A proline, set in a loop between an isoleucine and an alanine, is the most distinctive residue of this site on the ribonuclease P protein component from Alcaligenaceae. The binder was a nanobody, varied one mutation at a time. All structures and effects on binding described here came from computation, not experiment.

Target sequence: MSGAKFPKSARLLRPNEFTQALRGKRIGRGAFFMLNRYIHYSAPDSSARLGLVIAKRHAPKAASRNAIKRVIRESFRVRRHELAPGDYVVRLHCKIPACSLTELKKITRQELDSLFDSAK

Starting nanobody: EVQLVESGGGLVQPGRSLTLSCAASGFPSGIDLSTWYRQAPGKQRELVAFIRERNIFYADSVKGRFTISRDNAKNSIYLQMNSLRPEDTALYYCAAIEPPLSYDEVQTEYWGQGTQVTVSS

Residues are numbered sequentially along each chain, not by an antibody scheme.

The first variant changed binder glutamine 107, in CDR3, to aspartate. The starting design could not be placed reliably on the target, so the glutamine's partners were unknown. When the mutation was applied, binding was predicted to weaken. The variant's placement was also uncertain, leaving no contacts to explain why.

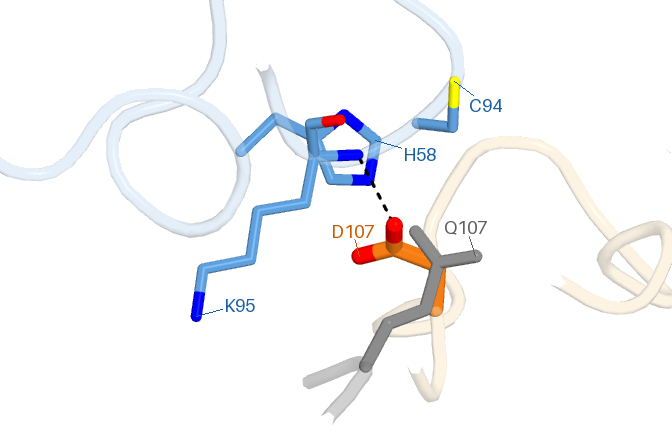
Glutamine 107 to aspartate, with the old side chain gray, the new one orange, and target His58, Cys94 and Lys95 blue. These views use one predicted model apiece and draw its polar contacts as dashes; only those that persist from model to model count as bonds in the text.

Binder asparagine 55, in CDR2 and likewise without known partners, became valine. This variant was a weaker predicted binder than the starting design. Valine replaces a polar amide with a branched hydrocarbon, but no dependable structure showed whether that mattered.

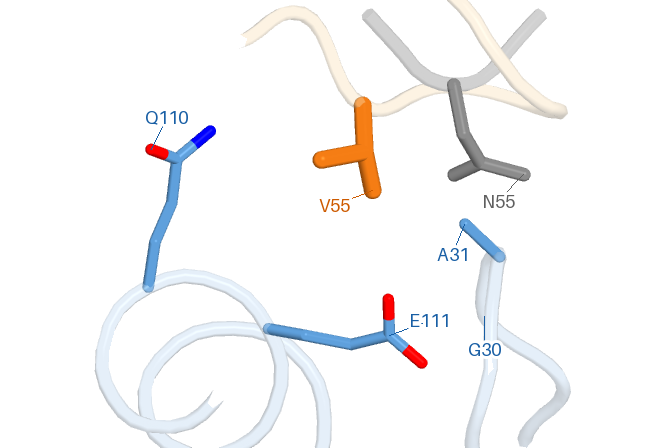
Asparagine 55 to valine, with target Gly30, Ala31, Gln110 and Glu111.

Next came binder glutamine 107 to glutamate, which kept the shape and added a negative charge. Relative to the starting design, computed binding deteriorated. Contacts remained undefined, though the shared result with aspartate suggested that acids suited this position poorly.

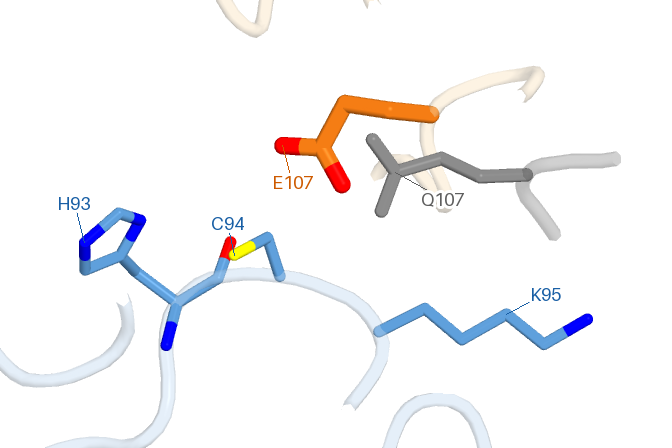
Glutamine 107 to glutamate, with target His93, Cys94 and Lys95.

Binder phenylalanine 50 to tyrosine added a hydroxyl to a CDR2 ring whose contacts were unknown. Compared with the starting design, this variant showed a loss of predicted affinity. Its position on the target was too uncertain to supply a reason.

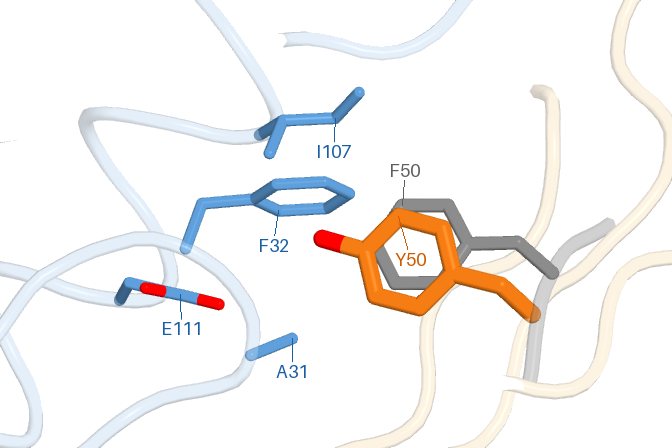
Phenylalanine 50 to tyrosine, with target Ala31, Phe32, Ile107 and Glu111.

Binder isoleucine 56, another CDR2 residue with no established partners, became threonine. With this mutation, modelled binding came out stronger, making this the best design so far. The nanobody now took a credible position, with the backbone of Thr56 hydrogen-bonded to target Gln110. Since that bond used the main chain, the smaller, more polar side chain probably helped indirectly.

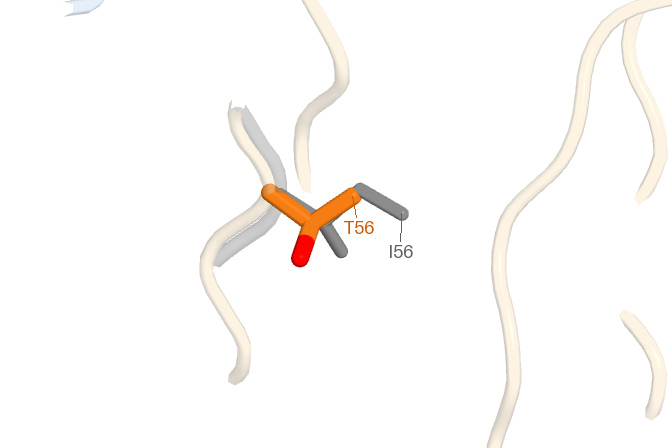
Isoleucine 56 to threonine, with no target residue near enough to be drawn.

With Thr56 carried forward, binder phenylalanine 57 became asparagine. The CDR2 ring had rested against target Lys106 and Ile107. Once this mutation was applied, binding was expected to weaken greatly. The complex was no longer well defined, plausibly because a small amide could not cover the nonpolar parts of those helix residues.

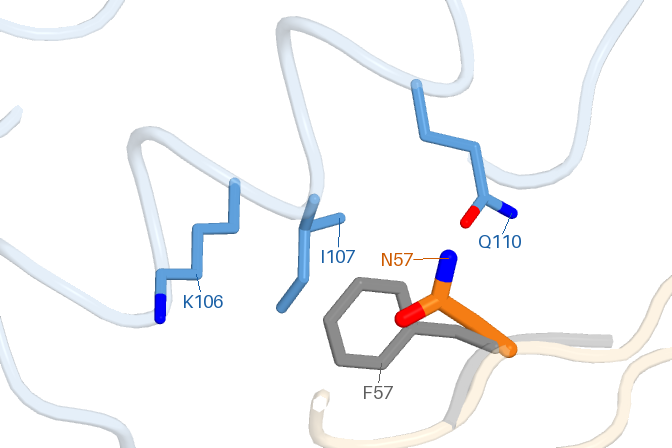
Phenylalanine 57 to asparagine, overlaid on the earlier design's pose, with target Lys106, Ile107 and Gln110.

Binder glutamine 107 to aspartate was then tried in the Thr56 design. Here the glutamine lay against target Lys95, hydrogen-bonding to it through its own backbone and reaching the lysine's backbone with its side chain. The variant was a weaker predicted binder than the best design so far and could not be placed reliably. Despite the attractive charge nearby, aspartate is shorter and lacks the amide's hydrogen-bond donor, which may have mattered more.

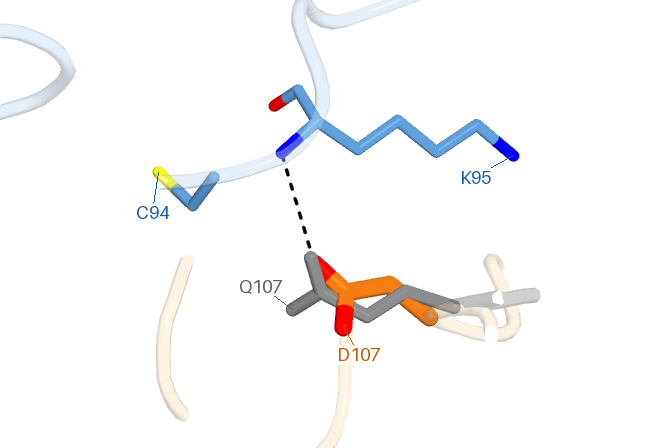
Glutamine 107 to aspartate, with target Cys94 and Lys95.

Binder aspartate 104, a CDR3 residue that only grazed target Arg57, became glycine. Relative to the best design so far, predicted binding improved, and the mutation was kept. Glycine brushed Arg57 just as lightly, so contacts did not explain the gain. Greater loop freedom was one possibility.

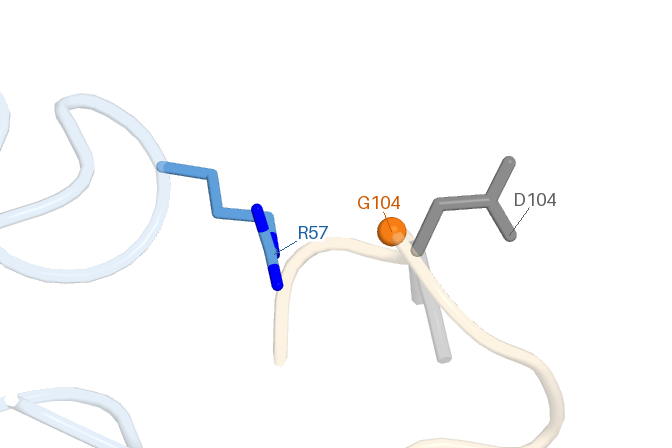
Aspartate 104 to glycine, with target Arg57.

In the design carrying Thr56 and Gly104, binder threonine 35 became tyrosine. This CDR1 threonine had made only glancing contact with target Pro97. Compared with the best design so far, the variant lost computed affinity. The tyrosine did pack against Pro97, and binder Tyr103 gained packing and a hydrogen bond with target Arg91. However, binder Leu33 left Pro97, binder Leu47 lost its backbone hydrogen bond to target Glu103, and binder Arg52 left target Cys94 and approached the similarly charged target Arg29. The bulky ring apparently gained its contact at the expense of the wider fit.

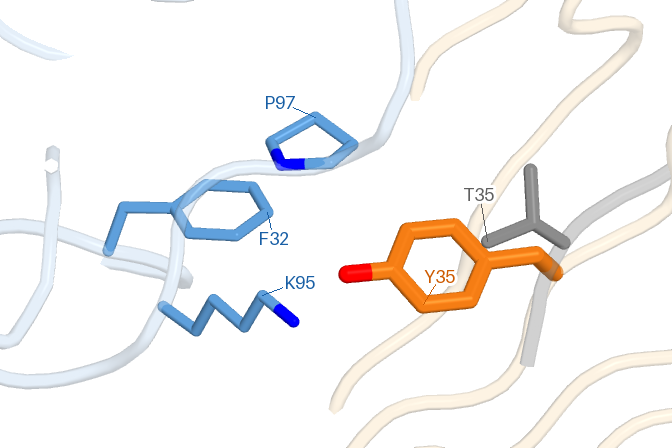
Threonine 35 to tyrosine, with target Phe32, Lys95 and Pro97.

Binder leucine 33, in CDR1, nestled against target Phe32 and Pro97 before being changed to isoleucine. With this mutation, predicted binding came out far weaker than for the best design so far, and no trustworthy arrangement emerged. These side chains are isomers, so the position of the branch probably mattered more than hydrophobicity alone.

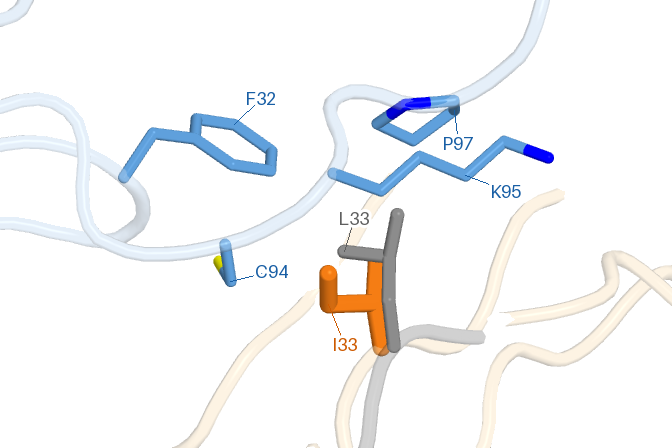
Leucine 33 to isoleucine, with target Phe32, Cys94, Lys95 and Pro97.

Binder isoleucine 97 to leucine made the reverse exchange at a CDR3 residue that leaned on target Lys95. When it was applied, binding was predicted to weaken sharply. New contacts could not be assigned, but isoleucine's branch near the backbone may have fitted the lysine's hydrocarbon stem or steadied CDR3.

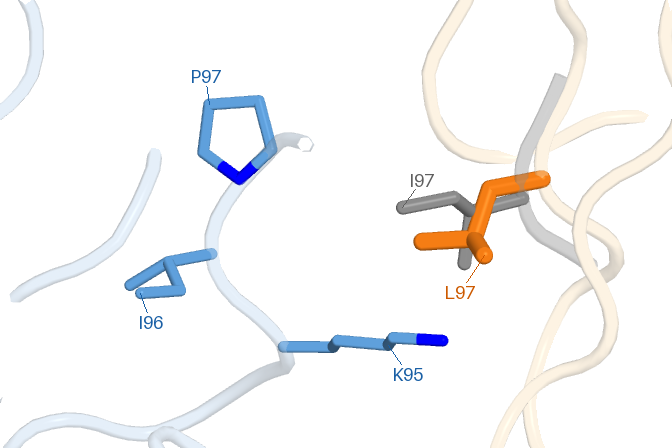
Isoleucine 97 to leucine, with target Lys95, Ile96 and Pro97.

Binder leucine 33 to phenylalanine offered an aromatic ring to the leucine's partners, target Phe32 and Pro97. This variant was a far weaker modelled binder than the best design so far, with no settled position. Rings often pair well with proline, but this result and isoleucine's together suggested a space shaped for leucine.

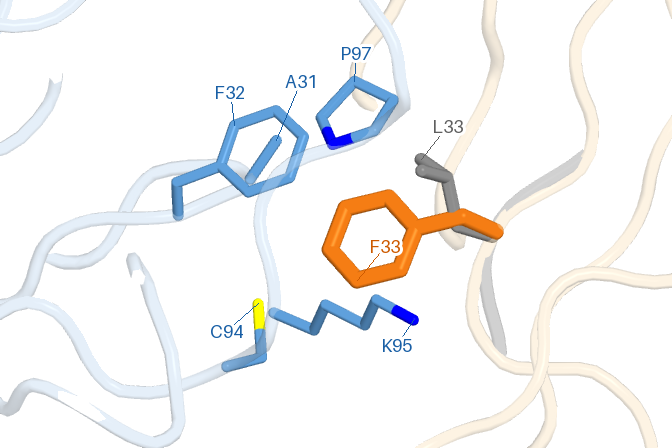
Leucine 33 to phenylalanine, overlaid on the earlier design's pose, with target residues including Phe32 and Pro97.

Binder glutamine 107 to isoleucine put a nonpolar group where the glutamine had packed and hydrogen-bonded with target Lys95. Relative to the best design so far, computed binding deteriorated severely, and the placement became uncertain. Isoleucine's side chain, like those of both charged acids, cannot donate a hydrogen bond, pointing to the amide as the likely requirement.

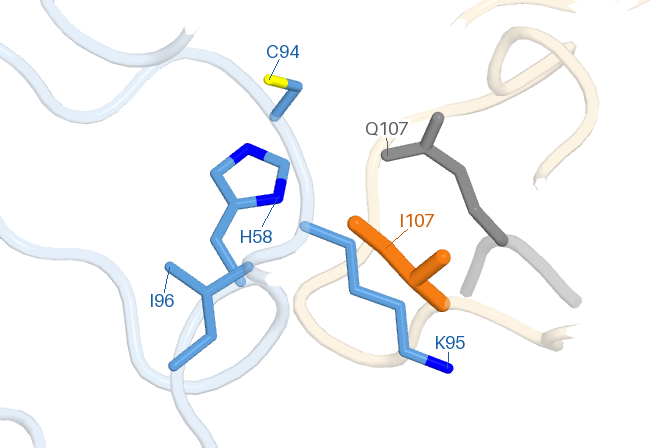
Glutamine 107 to isoleucine, overlaid on the earlier design's pose, with target His58, Cys94, Lys95 and Ile96.

Binder arginine 52, in CDR2, became lysine. The arginine had hydrogen-bonded to the backbone of target Ala31 and pressed against both Ala31 and Cys94. Compared with the best design so far, the variant showed a large loss of predicted affinity and gave no dependable complex. Positive charge alone seemed insufficient without arginine's flat guanidinium group.

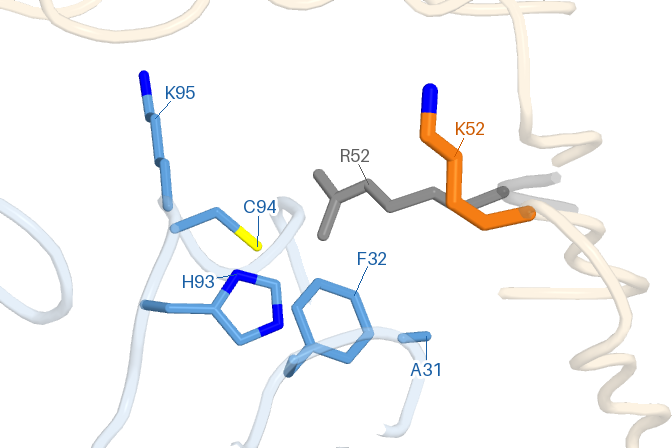
Arginine 52 to lysine, overlaid on the earlier design's pose, with target residues including Ala31, Phe32 and Cys94.

Binder phenylalanine 57, by now lying across target Lys106, Ile107 and Gln110, became glutamine. With this mutation, modelled binding came out far weaker than for the best design so far, and the contacts were unresolved. As with asparagine, a polar amide appeared unable to replace the ring's broad nonpolar face.

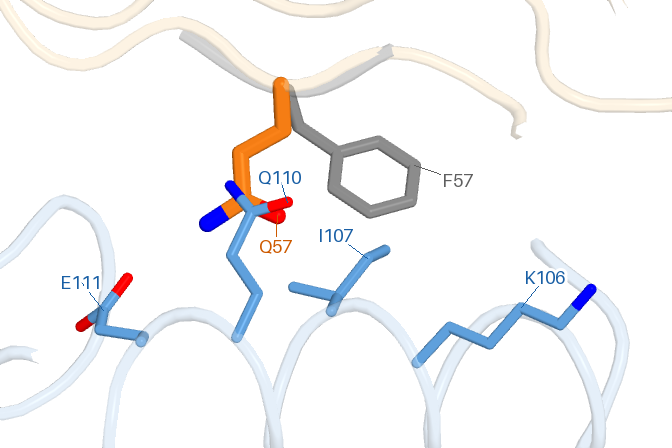
Phenylalanine 57 to glutamine, overlaid on the earlier design's pose, with target Lys106, Ile107, Gln110 and Glu111.

Binder glutamate 105, in CDR3, had no consistent target partner and was changed to serine. When this mutation was applied, binding was predicted to strengthen, and it was carried forward. Serine only skimmed target Arg57, while binder Glu53 lost a salt bridge to target Arg29, so the contacts left the gain unexplained.

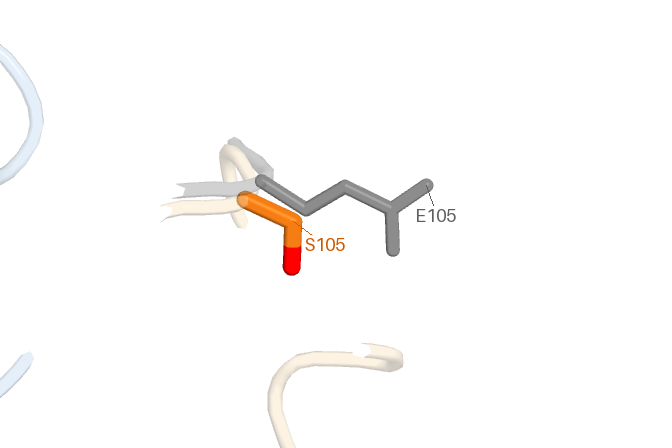
Glutamate 105 to serine, with no target residue near enough to be drawn.

In that design, binder arginine 52 became tyrosine. The arginine had retained its hydrogen bond to the target Ala31 backbone and its packing against Ala31 and Cys94. This variant was a far weaker predicted binder than the best design so far and lacked a reliable orientation. Taken with lysine, it suggested that arginine's reach, charge and hydrogen bonding worked in combination.

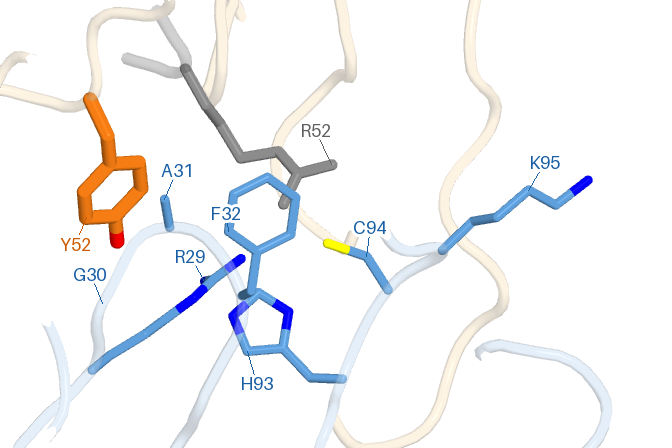
Arginine 52 to tyrosine, with target residues including Arg29, Ala31 and Cys94.

The best design overall combined isoleucine 56 to threonine, aspartate 104 to glycine and glutamate 105 to serine. Its predicted binding was far better than the starting design's, although its interface was modelled with only moderate confidence.

Final nanobody: EVQLVESGGGLVQPGRSLTLSCAASGFPSGIDLSTWYRQAPGKQRELVAFIRERNTFYADSVKGRFTISRDNAKNSIYLQMNSLRPEDTALYYCAAIEPPLSYGSVQTEYWGQGTQVTVSS

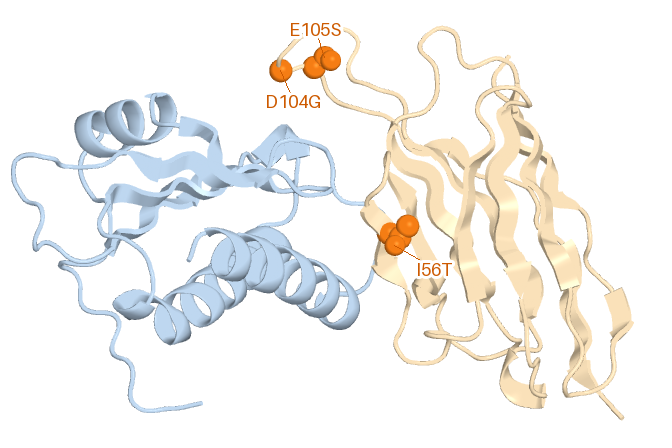
The final complex, with the target pale blue, the binder pale orange and the side chains that differ from the start as orange spheres.

Against this target, the predictions favored closely fitted nonpolar side chains and hydrogen bonds to loop backbone. They preferred binder leucine at 33 against target Phe32 and Pro97, isoleucine at 97 and glutamine at 107 against target Lys95, arginine at 52 against target Ala31 and Cys94, and phenylalanine at 57 on the target helix. Binder Phe50, against target Ala31, Phe32 and Ile107, and binder Asn55, against target Gly30 and Ala31, each outranked the one replacement tried. Untested contacts completed the modelled interface: binder Tyr37, Glu109 and Trp111 met target Ala98, binder Leu47 met target Pro97 and Glu103, and binder Asp60 formed a salt bridge with target Lys106.

Elsewhere in the binder, the predictions favored threonine at 56 and small, uncharged residues at 104 and 105. They argued against acids or isoleucine at 107, amides at 57, tyrosine at 35, 50 or 52, valine at 55, and even conservative exchanges at 33, 52 and 97.